The starting design is a 67-residue minibinder, with an N-terminal loop and three helices, modelled against a flavin reductase family protein from an unclassified Brevundimonas.

Target sequence, possibly one domain of the protein: MTAALTLDPARDTARFLAAMASFPSGVTIITTSVEGRLSGTTVSAFSSLSLSPPLVLVCLATSSRTLGAVIASGRFCVNILGAGQEDLAYAFARSGTEAQAAARFDGVAFDLAPDGSPVLRNCAATLQCRLGERLPGGDHDILIGRPRQIHVDPDLAPLVHGRGRLSHLPPA

Starting design: NKETDASPLSLLSAPLVRYIVDAEAAGDEELTKKLEALLMDYLATGDDAFVDEGERLYKEFEARQAQ

Predicted structure:
């Protein structure tokens, strides 16, 4: 494969993203706090990593305020979204100023973990993690998470994102 | 810094990518190039206005295809 694939960078980028969109994923919001300031962003780049020990990974853009907050706090919660949380998924995905980002938590149902990080209610699952290794990956960092507390709602259908569409699994 | 999701799995950019695929499949090269430029602008800035403009252009395209 040595053909000139970069003759049109915008076309090549669009093709790469179309391929990635063809792989459906769940949807998460990553949350944390620093000195009482709450941060969160919608992330689909989430995966299990290891069973022994239990590890997960998330990828956050290097420009993300949430990445900075996770580095500063050393912790994050993975909130795996469920049916009914579609608007929340889009709200935490939007760009904005620091004030707009903080205001996104207004009216959102969450509890505070002992370390002060938001744990969103009505999720299909939540994983409260300590930050492990941080690895570079181009314009994103790979964050390894060490789950410390896990909650699962087996009756709540998780959200699914694919090809620019957000839906959910059918009810059990 | 703006909070932006420039990830390949982004909820915000994925519809714009779908619009590009549809425009290209229809042979509308002018729209395809406009949408690709909007995608690159969104990825560079994180400004959601570029996604909103792409949606507007795509709705006009859909109206033309329905004729």
């Amino acid at each position: 494969m040595t053909a000139a694939l970069t003759l049109d960078p915008a076309r090549d980028t669009a093709r790469f993203l179309a391929a990635m969109a063809s792989f459906p994923s769940g949807v998460t919001i990553i949350t944390t706090s620093v000195e009482g300031r709450l941060s969160g962003t919608t992330v689909s780049a989430f995966s299990s990593l290891s069973l022994s020990p239990p590890l997960v990974l998330v990828c956050l853009a290097t420009s993300s305020r949430t990445l900075g907050a996770v580095i500063a706090s050393g912790r994050f919660c993975v909130n795996i979204l469920g049916a009914g949380q579609e608007d929340l998924a889009y709200a935490f995905a939007r760009s904005g100023t620091e004030a707009q980002a903080a205001a996104r938590f207004d009216g959102v149902a969450f509890d505070l973990a002992p370390d002060g990080s938001p744990v969103l209610r009505n999720c299909a699952a939540t994983l409260q993690c300590r930050l492990g290794e941080r690895l570079p990956g181009g314009d994103h960092d790979i964050l390894i998470g060490r789950p410390r507390q896990i909650h699962v709602d087996p009756d709540l259908a998780p959200l699914v994102h694919g090809r620019g569409r957000l839906s959910h699994l059918p009810p059990a | 810094n703006k909070e932006t999701d420039a990830s390949p799995l982004s909820l915000l950019s994925a519809p714009l990518v779908r619009y590009i695929v549809d425009a290209e499949a229809a042979g509308d090269e002018e729209l395809t190039k406009k949408l690709e430029a909007l995608l690159m602008d969104y990825l560079a800035t994180g400004d959601d206005a570029f996604v909103d403009e792409g949606e507007r252009l795509y709705k006009e395209f859909e109206a033309r295809q329905a004729q």

All structures and binding effects described here are predicted by computation, and none was measured in a laboratory.

The binder's loop runs past target R65 and S44. On helix 1, binder L11 nestles among target V27, T42, A89, Y90 and H161. Binder V17, I20, L39 and M40 cover the target's N-terminal helix, where binder E24, E29 and E36 pair with target R11. On helix 3, binder D48 forms a salt bridge with target R94. Each mutant is made from, and compared with, the parent sequence, meaning the best design so far.

## Mutant 1

With P15Y, T32Y and L39K, the design is predicted to bind far worse. No reliable pose emerges, so any explanation is tentative. Binder L39 lies against target A14 and L17 in the parent, and lysine may suit that nonpolar patch poorly, but either tyrosine could also be responsible.

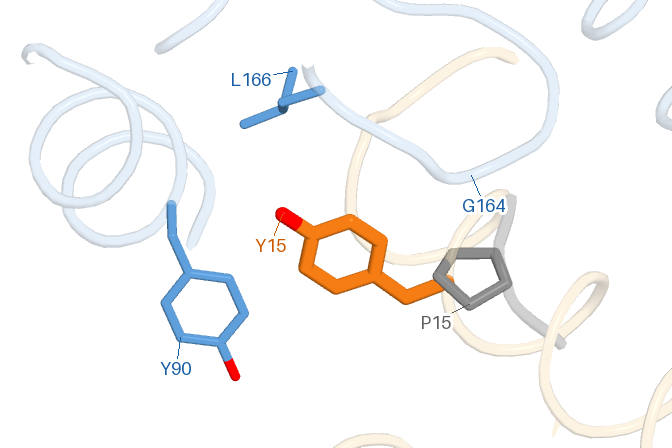
P15Y beside target Y90, G164 and L166, with the old side chain gray, the new one orange and target residues blue. Throughout, dashed lines are the polar contacts of just the one model drawn; the text counts only contacts that most of the models share.

## Mutant 2

I20M, E24Q and E36M reduce predicted binding. Binder M36 reaches target A10, R11 and A14, but M20 loosens its position's contact with target A14. Removing both glutamates costs their salt bridges to target R11 and R15, which may outweigh the new packing.

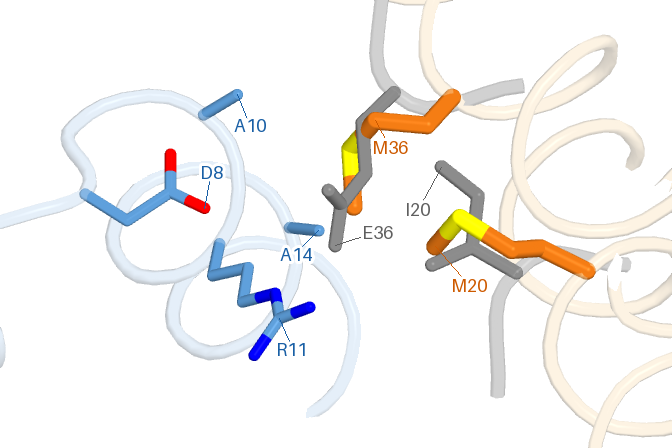
E36M and I20M with target D8, A10, R11 and A14.

## Mutant 3

K33E and D47N improve predicted binding, and both are carried forward. Before and after, these positions only graze target R11 and S95, respectively, so direct contacts explain little. A negative charge near the arginine plausibly helps. Elsewhere, the binder's loop gains hydrogen bonds to target T41 and G96.

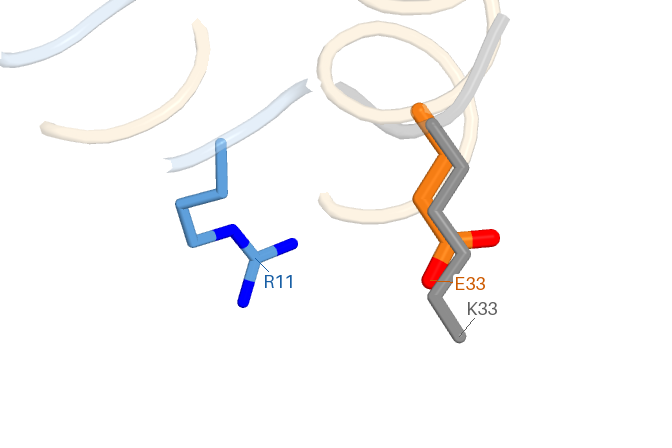
K33E beside target R11.

## Mutant 4

The K2D, E3Y mutant is inferior by the score. Binder K2 and E3 hydrogen-bond to target R65, with E3 also reaching target T66 and G96. These bonds disappear, and Y3 rests on target S63 instead, suggesting a less securely held loop.

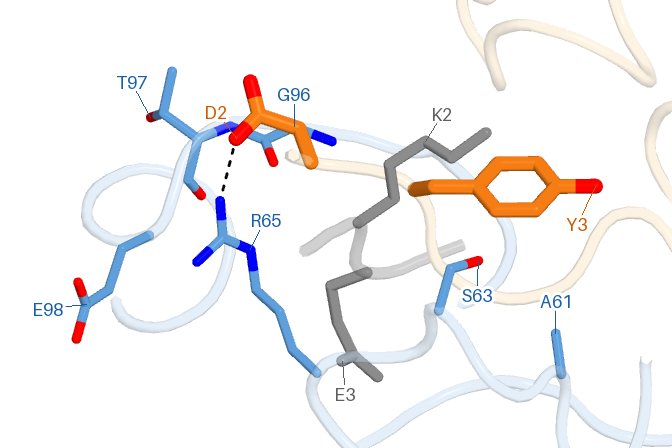
E3Y and K2D near target S63, R65 and G96, with the old binder overlaid on the new pose.

## Mutant 5

Predicted affinity decreases with L11M and E24W. Binder M11 keeps the leucine's neighbours and adds target L166, while W24 trades a salt bridge with target R15 for packing. The lost charge or methionine's greater flexibility could account for the decline.

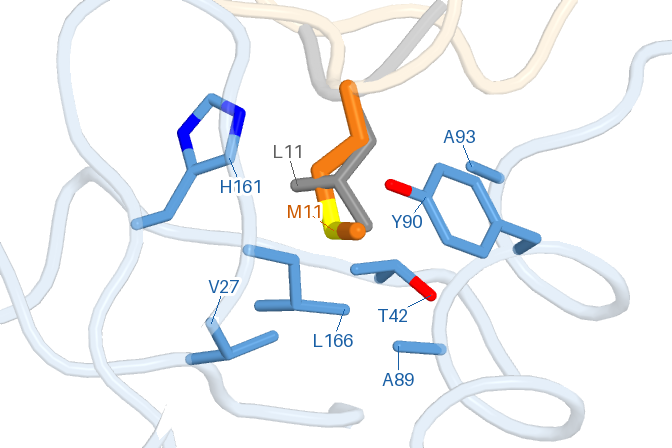
L11M among target V27, T42, Y90, H161 and L166.

## Mutant 6

R18F and M40R greatly reduce predicted binding. Binder F18 removes a positive charge near target R165, but also a hydrogen bond to the backbone of target R163. Binder M40 covers target P9, A10 and T13, whereas arginine retains only the alanine contact and may be too polar for this surface.

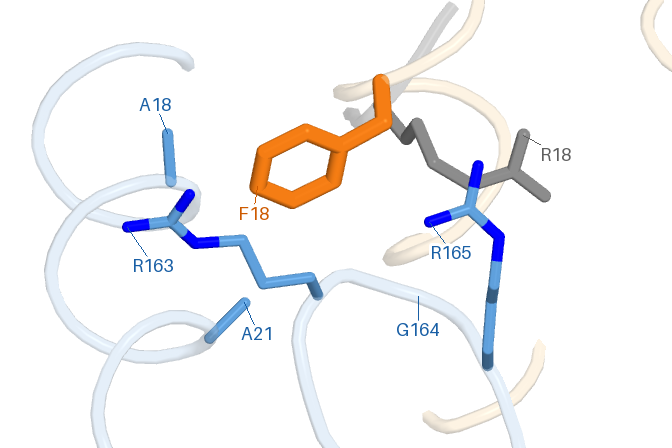
R18F with target A18, A21, R163 and R165.

## Mutant 7

With K2L and D48P, the design is predicted to bind worse. Binder L2 lies against target G96 instead of bonding to the backbone of target R65. P48 gives up all of the aspartate's contacts with target R94 and S95, a likely contributor.

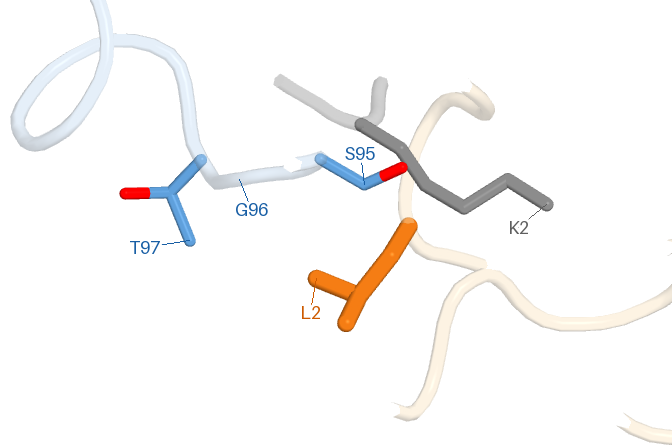
K2L near target S95, G96 and T97, with the old binder overlaid on the new pose.

## Mutant 8

Predicted affinity increases with D5E, P15M and E36L, and all three join the parent sequence. The longer binder E5 leaves target T42 and A93 to hydrogen-bond with target T41 and S64. L36 loses a salt bridge, but lies against target A10 and R11 and removes a negative charge near target D8. M15 makes little contact. The new bonds and relieved repulsion are both plausible causes.

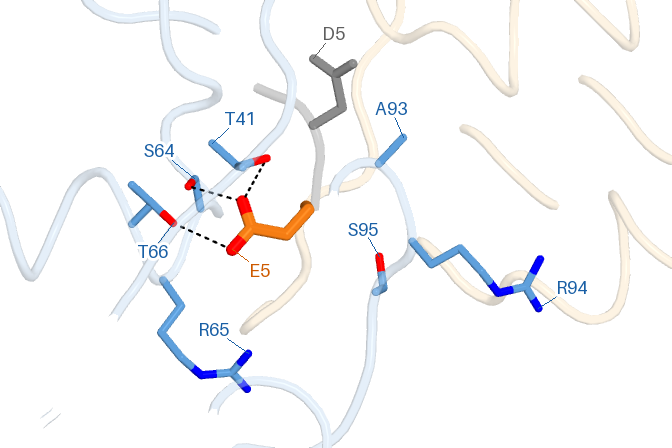
D5E near target T41, S64 and A93, with the old binder overlaid on the new pose.

## Mutant 9

L9F and D48N leave predicted binding essentially unchanged, and neither is kept. Binder F9 reaches target F16, L17, M20 and H140, where leucine made only glancing contacts. N48 loses the salt bridge to target R94, so a gain and a loss may cancel.

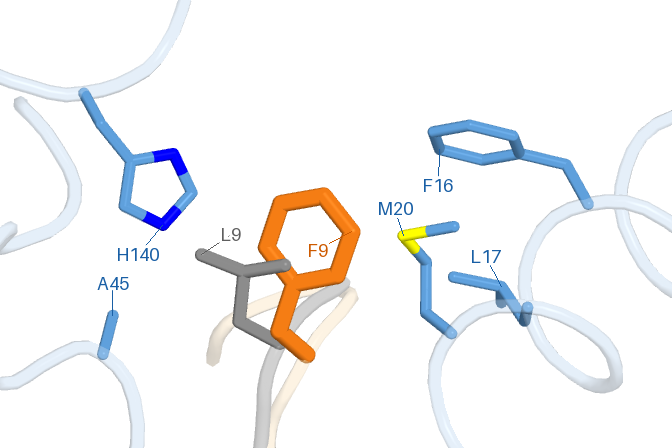
L9F with target F16, L17, M20 and H140.

## Mutant 10

Paired with A14F, L9F gives a design that is predicted to bind better, and both edits are kept. Binder F9 meets target F16, L17 and H140, while F14 spans target L17, M20, A21 and H161, a surface alanine hardly reaches. The rings appear to fill a largely hydrophobic patch, though their separate contributions are unresolved.

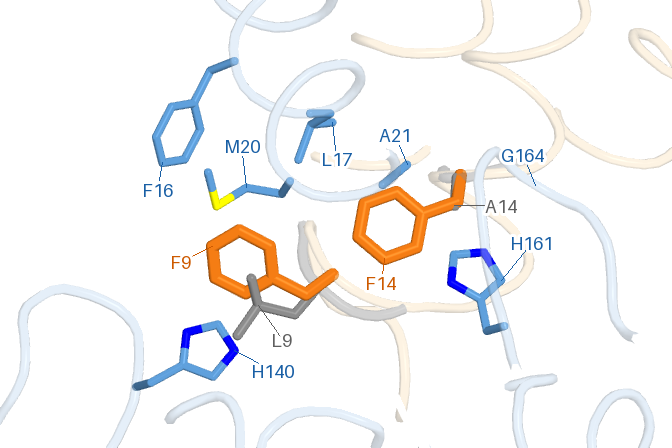
A14F and L9F with target F16, L17, M20, A21, H140 and H161.

## Mutant 11

The T4H, F9Y mutant is about level by the score, so the parent sequence stays. Binder H4 preserves the backbone hydrogen bonds to target S63 and R65, which need no particular side chain. Y9 has the same neighbours as phenylalanine, with no evident partner for its hydroxyl.

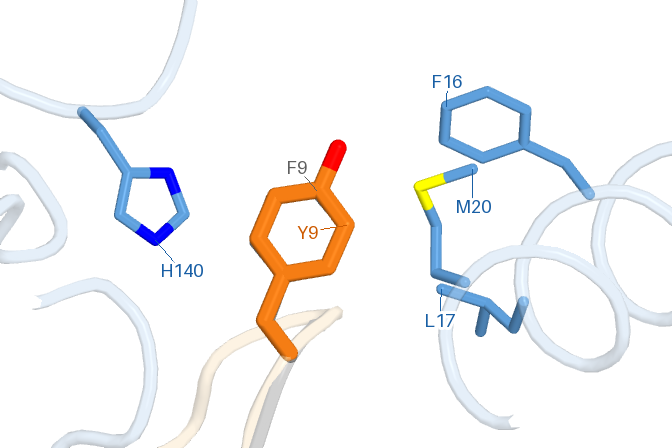
F9Y with target F16, L17, M20 and H140.

## Mutant 12

Predicted affinity holds roughly steady with E3D and V21L, which are not adopted. Binder D3 keeps its contacts with target R65 and adds a backbone bond to target S63. Either side chain at binder position 21 merely brushes target A18.

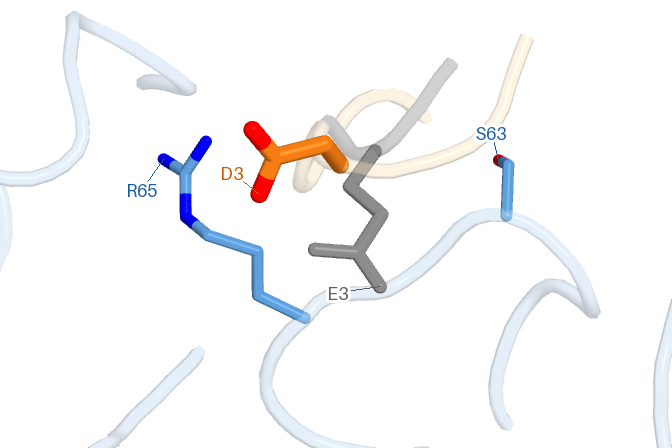
E3D beside target S63 and R65.

## Mutant 13

K2E, E5D and F14N reduce predicted binding. Binder position 2 has no stable contact either way, and D5 still bonds to target S64 and T66 while gaining a salt bridge with target R65. N14 abandons target L17, M20 and A21, making lost hydrophobic packing a reasonable suspect.

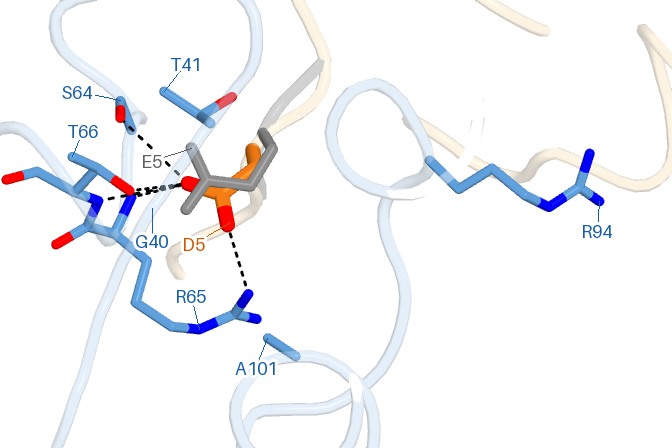
E5D with target T41, S64, R65 and T66.

## Mutant 14

The combination of E3Y, L36E and L43T is inferior by the score. Binder Y3 loses its position's hold on target R65, and T43 makes no lasting contact. E36 surrenders most of the packing against target A10 and R11 without recovering its original salt bridge. Any of these losses may contribute.

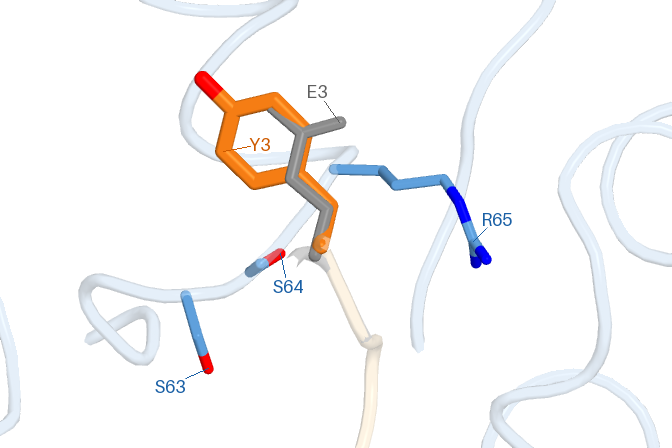
E3Y beside target S63, S64 and R65.

## Mutant 15

With E5L, L12I and L36R, predicted affinity decreases. Binder L5 cannot make the glutamate's side-chain hydrogen bonds to target T41, S64 and T66, and R36 puts a positive charge beside target R11. These costs probably outweigh the contact that binder I12 adds with target Y90.

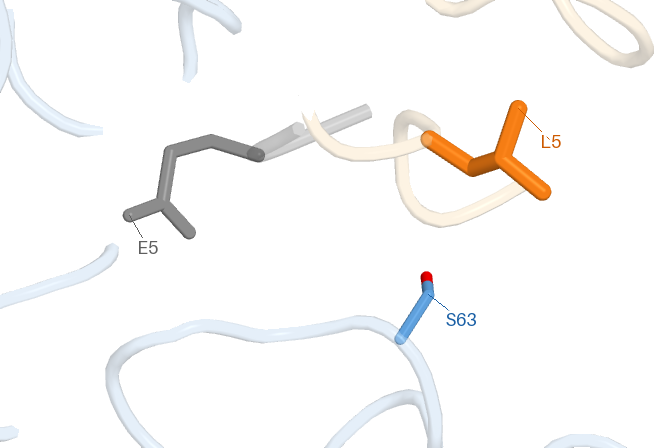
E5L near target S63, with the old binder overlaid on the new pose.

## Mutant 16

The V17Y, M40W mutant is predicted to bind far worse. Binder positions 17 and 9 both lose contact with target L17, and W40 exchanges target T13 for target P9. The large rings may keep the binder from seating closely on the target's N-terminal helix.

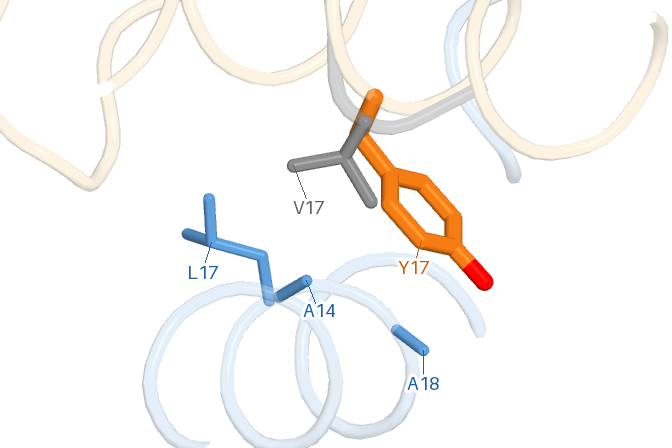
V17Y with target A14, L17 and A18.

## The final design

Mutant 10 is the best overall and is predicted to bind far better than the starting design. It carries D5E, L9F, A14F, P15M, K33E, E36L and D47N.

Final sequence: NKETEASPFSLLSFMLVRYIVDAEAAGDEELTEKLLALLMDYLATGNDAFVDEGERLYKEFEARQAQ

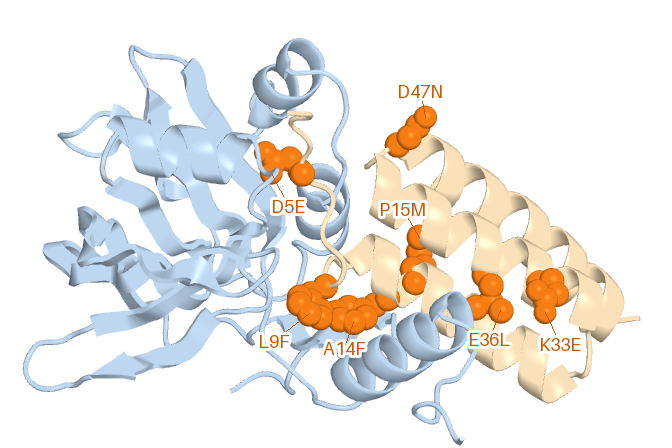
The final complex, with the target pale blue, the binder pale orange and side chains that differ from the start as orange spheres.

## What this target wants

Because every mutant combines edits, preferences at single positions are inferences. The predictions favor a hydrophobic centre, with aromatic rings at binder positions 9 and 14 around target L17, and binder L11 against target Y90 and H161. Along the target's N-terminal helix, they favor moderately sized nonpolar side chains, as in binder V17, L36, L39 and M40.

Around this centre they favor acidic residues: binder E5 for hydrogen bonds to target T41, S64 and T66, binder E29 and E33 facing target R11, and binder D48 and D52 facing target R94. Aspartate at binder position 3, histidine at 4 and tyrosine at 9 appear tolerated.

The binder changes to avoid are those that accompany weaker predicted binding: bulky rings at 3, 17 or 40, positive charge at 36, 39 or 40, leucine at 5, a small polar residue at 14, and proline at 48.